The patch of serine acetyltransferase considered here sets a binder a mixed chemical problem. Much of it is greasy, with several valines, a proline and an isoleucine that water covers poorly. Scattered among them are a lysine, an arginine, a histidine and an asparagine, along with stretches of exposed backbone that can hydrogen bond. A good partner has to cover the first group without leaving the second unanswered. Everything below, shapes and outcomes alike, comes from computer-predicted complexes judged at their binding interface; nothing has been measured.

The target, a bacterial serine acetyltransferase: MLEHYGLGVVIHPNVTIGNNVRIYQHVTVAVRSAIGSPHRIYIGNNVLIGAGAVIVSPENQGLSIGDNVKIGANAVVTKDVPSDTTVVGVPAIPIARTTSI

The binder at the outset, an 82-residue minibinder: SPEMQAILDAAYKYVQTMSESDFLFLLNILASRVRRTKENPEDFSEEDVEQRKAYLRAFLDWWRDKYGEDPPGFSEKEALLN

In this starting model, three binder helices meet the target. On helix 1, Y14 hydrogen bonds to the target's T78 and lies against its K79 and P91. On helix 2, D22 forms a salt bridge with the target's R32, while F25 and I29 cover its V54 and V56. On helix 3, Y55 and F59 rest on the target's V90. The loop between helices 2 and 3 brings D43 and F44 to the target's H26. Each round edits the running best, which at first is this design.

Round 1 makes three edits, Y14F/S21E/R33Y. Y14 has the contacts just described, S21 on helix 2 hydrogen bonds to the target's R32 and E59, and R33, further along that helix, packs against V54 and N74 and hydrogen bonds to N74. By the model's reckoning, the Y14F/S21E/R33Y variant is a weaker binder than the running best, which stays unchanged. None of the three new side chains is placed reliably enough to read its contacts. S21E may contribute by bringing a negative charge near the target's E59, which is also negative, but the edits can't be separated.

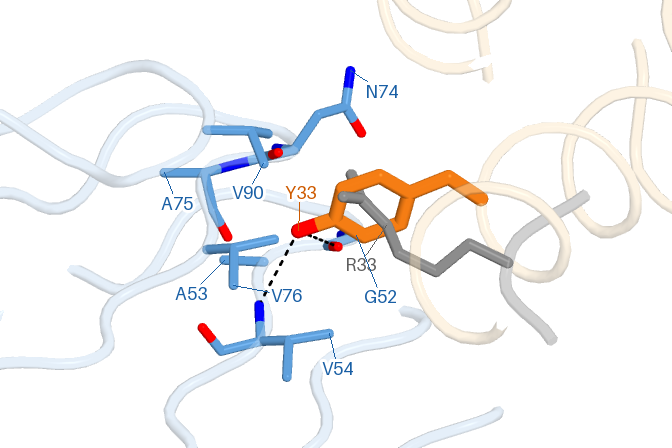
R33Y, with the old side chain in gray, the new one in orange, and the target's G52, V54, N74, V76 and V90 in blue. Throughout, dashed lines are the polar contacts of just the one model drawn; the description keeps to bonds found in a majority of the models.

Round 2 is a single edit, Y14E, at the helix 1 position that touches the target's T78, K79 and P91. What Y14E does to binding, according to the prediction, is strengthen it by a large margin, and the edit is carried forward. E14 forms a salt bridge with the target's K79 and packs against P91 and I93. The likely reason is charge: a negative side chain now faces a positive one. Some contacts shift elsewhere too, with L26 now reaching P91 and the loop loosening its hold on H26.

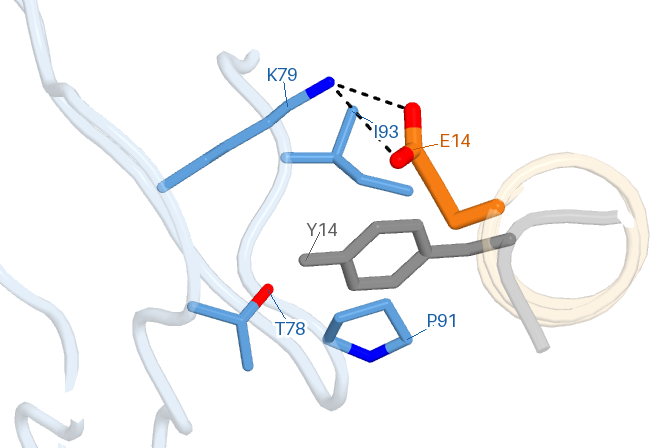
Y14E beside the target's T78, K79, P91 and I93.

Round 3 combines L30D/R36Y/R52T. In the running best, L30 on helix 2 packs on the target's V90, R36 at the far end of that helix only grazes H26, and R52 on helix 3 only grazes N74. The L30D/R36Y/R52T variant is predicted to lose a great deal of affinity for the target, so none of it is kept. Y36 does gain a hydrogen bond and packing with H26, but D30 has little left of its contact with V90, and T52 has no lasting contact. A charged aspartate is a poor match for a valine, which may account for part of the loss, though three edits changed at once.

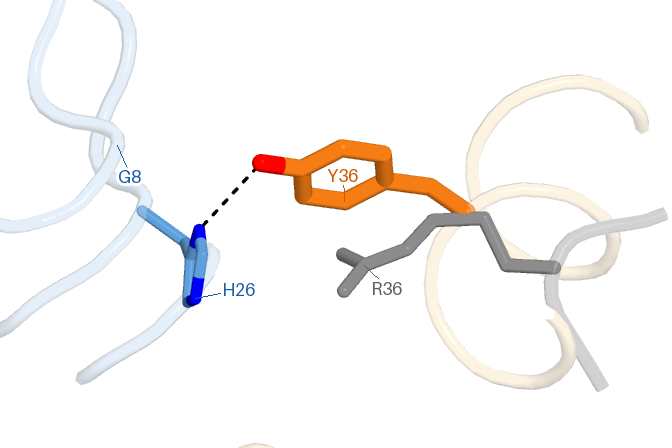
R36Y near the target's G8 and H26.

Round 4 pairs L26F/R52N. L26, in the middle of helix 2, packs on the target's V76 and P91, and R52 again has only slight contact with N74. With L26F/R52N, the model expects the binder to hold the target less avidly, and the running best stands. Yet F26 touches more than L26 did, packing on V76, T78, V90 and P91, while N52 does no more than R52. The listed contacts don't explain the loss.

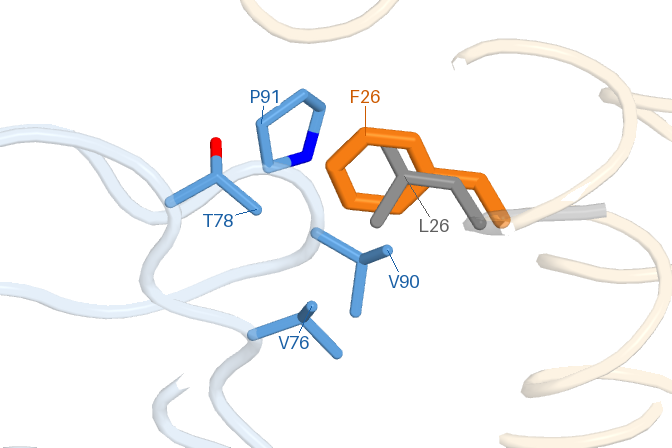
L26F among the target's V76, T78, V90 and P91.

Round 5 makes the edits R33M/F59H. R33 hydrogen bonds to the target's backbone at G52 and N74 and packs on N74; F59, near the end of helix 3, packs on V90. By the model's reckoning, the R33M/F59H variant is a stronger binder than the running best, and both edits are carried forward. M33 packs on V54, N74 and V76, while H59 keeps its packing on V90 and adds a hydrogen bond to that residue's backbone. A nonpolar side chain among valines is a plausible source of the gain, but H59 may share in it, and this round can't divide the credit.

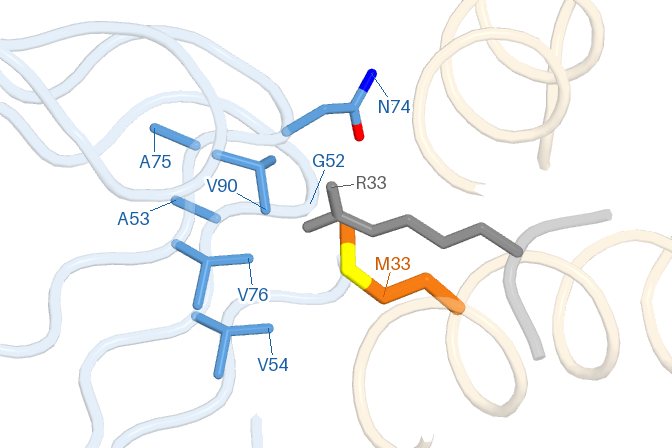
R33M beside the target's G52, V54, N74, V76 and V90.

Round 6 tries Q51T on helix 3, where Q51 hydrogen bonds to the target's N74. What Q51T does to predicted binding is leave it about as it was, so the running best is kept. T51 has only slight contact with N74. Meanwhile the binder's D48 picks up a hydrogen bond to N74, and R52 one to the backbone of G52, which may make up for what the shorter side chain gives away.

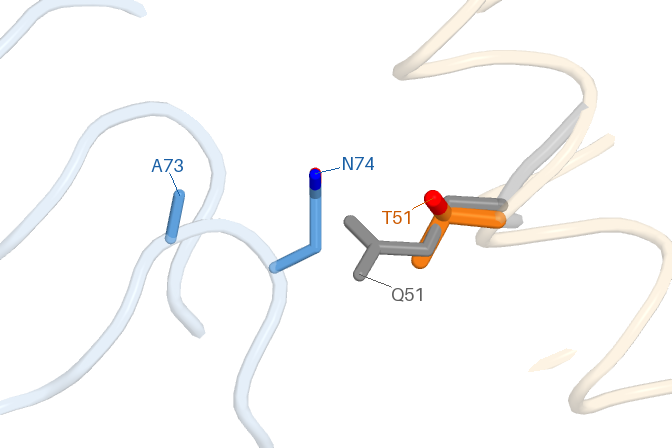
Q51T near the target's A73 and N74.

Round 7 makes the edits E14I/F44K/D48Q. E14 has its salt bridge with the target's K79 and its packing on P91, F44 in the loop packs on H26, and D48 on helix 3 scarcely meets N74. The E14I/F44K/D48Q variant is predicted to lose much of its affinity, and nothing is carried forward. The model doesn't settle any of the three new side chains with confidence. Isoleucine has no charge to offer K79, a likely contributor, but the blame can't be assigned to one edit.

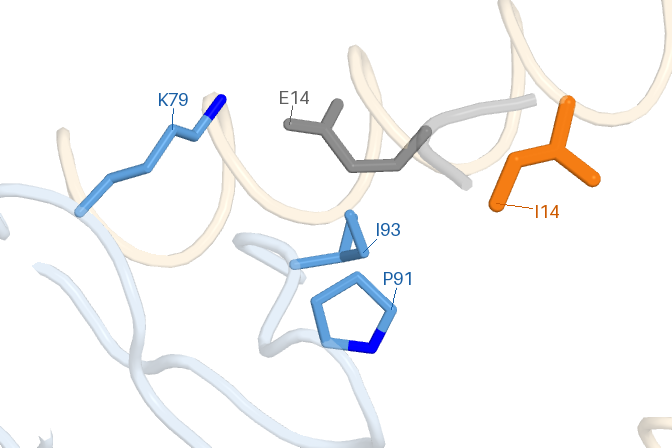
E14I, laid onto the earlier design's pose, with the target's K79, P91 and I93.

Round 8 combines V15L/S21K. V15 on helix 1 packs on the target's P91, and S21 lies close to R32 with little real contact. With V15L/S21K, the binder is expected to hold the target much as before, and the running best is unchanged. L15 still packs on P91, and K21 forms a salt bridge with E59. The new charge pair brings no visible net gain, perhaps because K21 also sits near the positive R32.

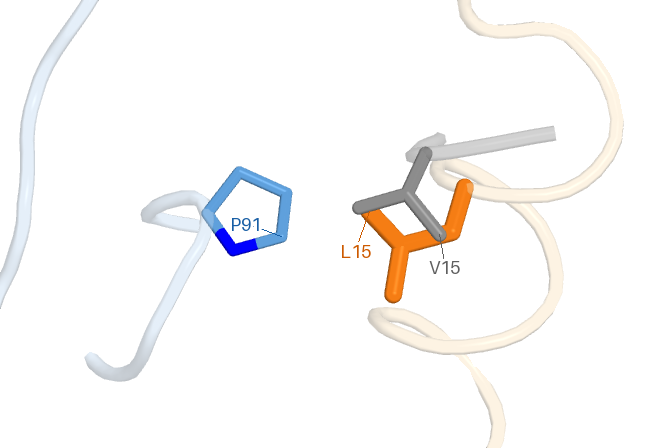
V15L against the target's P91.

Round 9 edits M18L/Y55F. M18, in the loop after helix 1, has a marginal contact with the target's P91, while Y55 on helix 3 packs on G89 and V90. By the model's reckoning, the M18L/Y55F variant is about as good a binder as the running best, which is retained. L18 has no steady contact, and F55 packs on the same two residues as Y55. The tyrosine's hydroxyl seems to matter little here, since the aromatic ring does the touching.

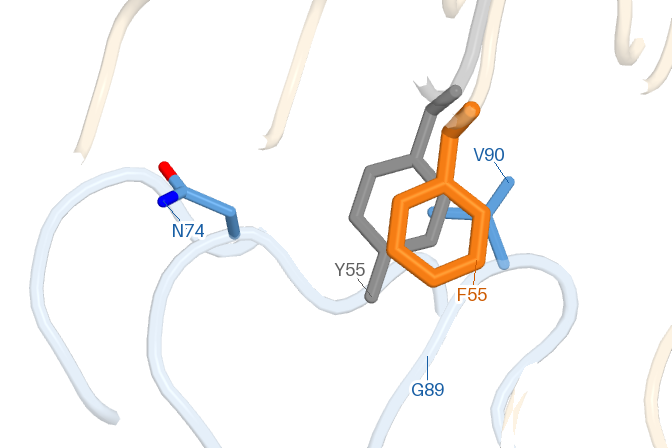
Y55F with the target's N74, G89 and V90.

Round 10 combines F25Y/H59L. F25 on helix 2 packs on the target's R32 and V56; H59 packs on V90 and hydrogen bonds to its backbone. What F25Y/H59L does to predicted binding is leave it roughly level, so neither edit is kept. Y25 covers the same two residues, and L59 keeps the packing but not the hydrogen bond. Small gains elsewhere, such as S21 hydrogen bonding to R32, may balance that loss.

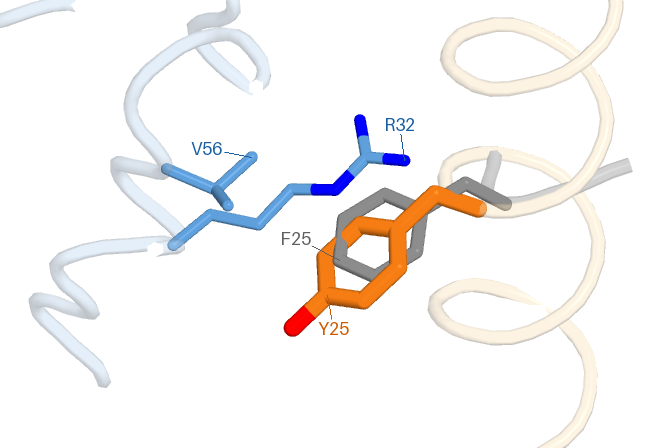
F25Y over the target's R32 and V56.

Round 11 makes the edits A11N/D43E/D48A. A11 on helix 1 lightly brushes the target's V90, P91 and I93; D43 in the loop packs on and hydrogen bonds to H26; D48 has little contact with N74. The A11N/D43E/D48A variant is predicted to gain affinity for the target, and all three edits are carried forward. N11 packs on G89, V90 and P91 and hydrogen bonds to the backbone of V90 and P91. E43 keeps its bond to H26 and also reaches L7, while A48 does no more than D48. Asparagine's polar side chain suits exposed backbone, a reasonable explanation, though E43 may contribute too.

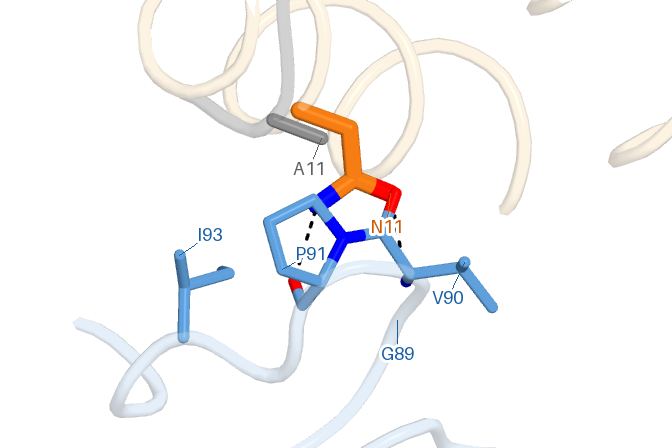
A11N beside the target's G89, V90, P91 and I93.

Round 12 is D22Y alone, on helix 2, where D22 forms a salt bridge with the target's R32. With D22Y, the binder may well bind the target just as before, by this prediction, and the running best stays. Y22 turns to T78 instead, hydrogen bonding to it and packing on it. That new contact may offset the lost charge pair, even though E14's salt bridge with K79 also disappears from the model.

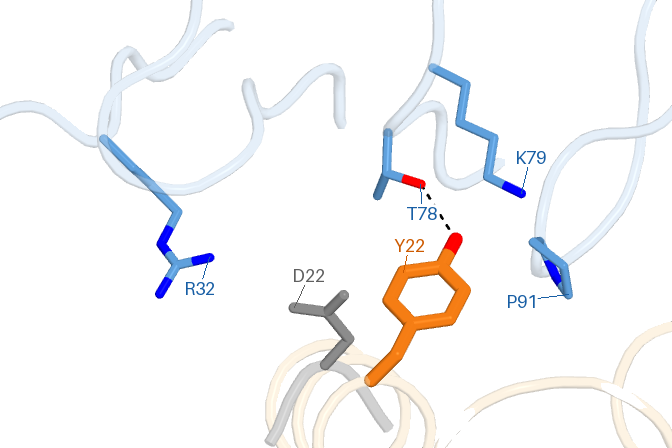
D22Y with the target's R32, T78, K79 and P91.

Round 13 pairs F44W/Q51F. F44 packs on the target's H26, and Q51 hydrogen bonds to N74. By the model's reckoning, the F44W/Q51F variant is about as good a binder as the running best, which is kept. W44 still packs on H26, one aromatic ring standing in for another, and F51 packs on N74 in place of the hydrogen bond. N11 loses some of its contacts with G89, V90 and P91, while V15 regains P91.

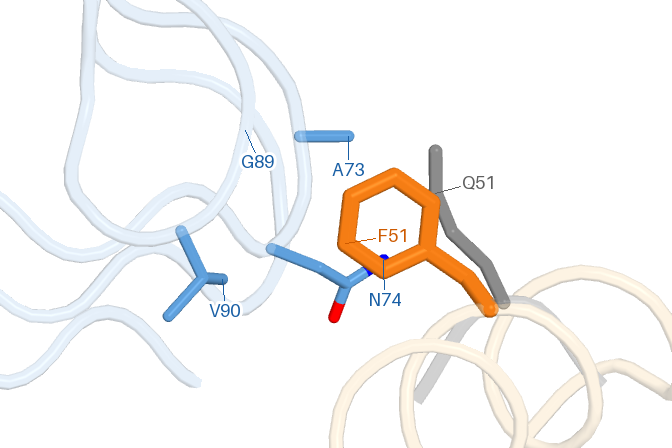
Q51F near the target's A73, N74, G89 and V90.

Round 14 makes the edits A10Q/D22P/F25M. A10 on helix 1 packs on the target's I93, D22 pairs with R32, and F25 packs on R32 and V56. What A10Q/D22P/F25M does to binding, as predicted, is weaken it severely, and none of it is carried forward. Q10 still packs on I93, P22 has no steady contact, and M25 keeps R32 but loses V56. The missing salt bridge alone is an unlikely cause, since D22Y also gave it up and held level; the lost cover over V56 may matter, but the edits came together.

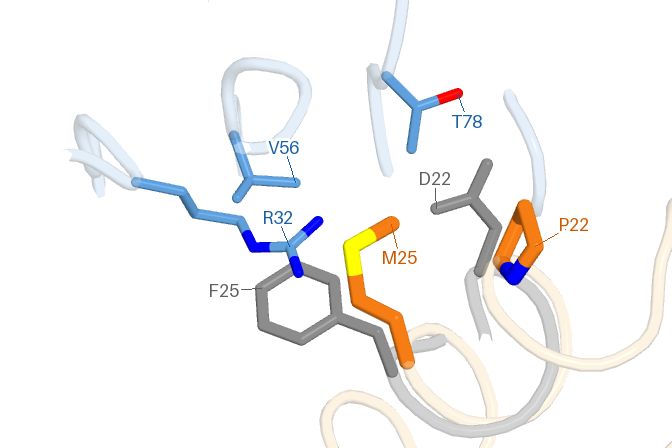
F25M and D22P around the target's R32, V56 and T78.

Round 15 returns to position 14 with E14F. E14 forms its salt bridge with the target's K79 and packs on P91 and I93. The E14F variant is predicted to lose affinity for the target, and E14 stays. F14 packs on K79 and P91 but no longer on I93. The ring offers surface but no negative charge to answer the lysine, the likeliest reason for the drop.

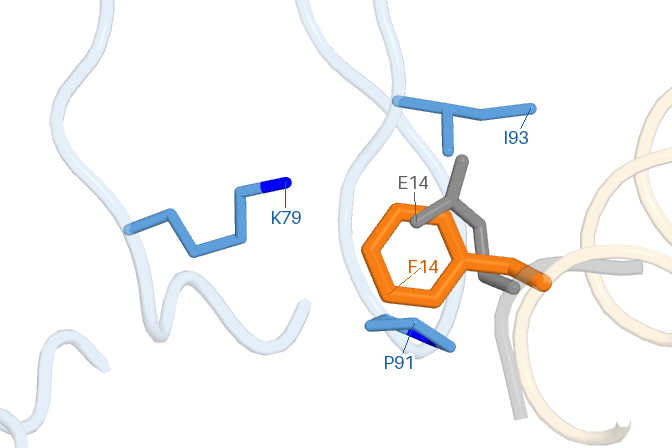
E14F with the target's K79, P91 and I93.

Round 16 tests H59L by itself. H59 packs on the target's V90 and hydrogen bonds to its backbone. With H59L, the model expects the binder to grip the target less avidly, so H59 remains. L59 still packs on V90 but, being nonpolar, can't replace the hydrogen bond; N11 also loses its bond to the V90 backbone. The same edit held level alongside F25Y in round 10, before N11 was present, so its cost may depend on its surroundings.

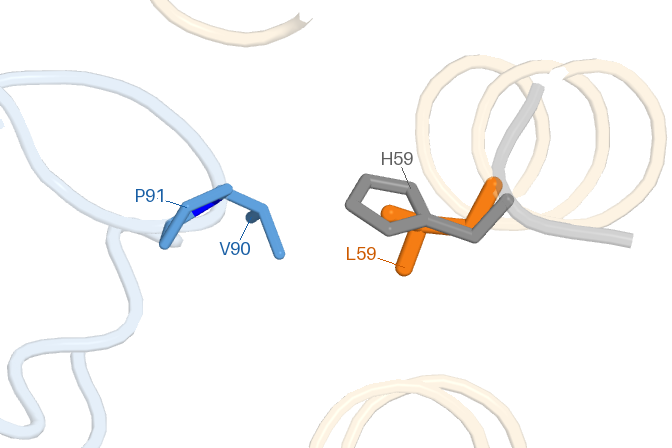
H59L near the target's V90 and P91.

The running best after round 11 is therefore the best design overall. It carries Y14E, R33M, F59H, A11N, D43E and D48A, and is predicted to bind far better than the starting design.

The best design: SPEMQAILDANYKEVQTMSESDFLFLLNILASMVRRTKENPEEFSEEAVEQRKAYLRAHLDWWRDKYGEDPPGFSEKEALLN

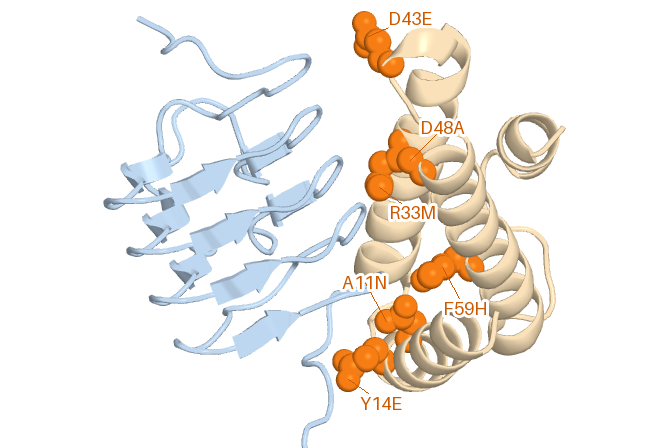
The whole complex, target in pale blue and binder in pale orange, with the side chains that differ from the start shown as orange spheres.

What does this target want from a binder? The clearest preference is at position 14, facing the target's K79: the predictions favor glutamate over tyrosine and phenylalanine, each compared in a single edit, and isoleucine fared badly in company. Along helix 2, they favor nonpolar side chains over the target's valines: L26, I29, L30 and M33. The support there is less direct, because M33 arrived with H59, and the losses with L30D and L26F came in combinations.

Where the target exposes backbone around V90 and P91, side chains that can both pack and hydrogen bond look useful. H59 is favored over leucine in the best design, and N11 belongs to a winning trio. Near H26, an acid at 43 and an aromatic ring at 44 serve well; tryptophan can stand in for F44, while lysine there was part of a heavy loss. Position 25 accepts phenylalanine or tyrosine over R32 and V56, and position 22 accepts aspartate or tyrosine.

Some places are forgiving: Q51 can change with little predicted cost, as can Y55 when its ring is kept. The things to avoid, as far as these predictions go, are an uncharged residue opposite K79, a charge pressed against the valines, and the assumption that more contact always means tighter binding, which L26F/R52N gives good reason to doubt.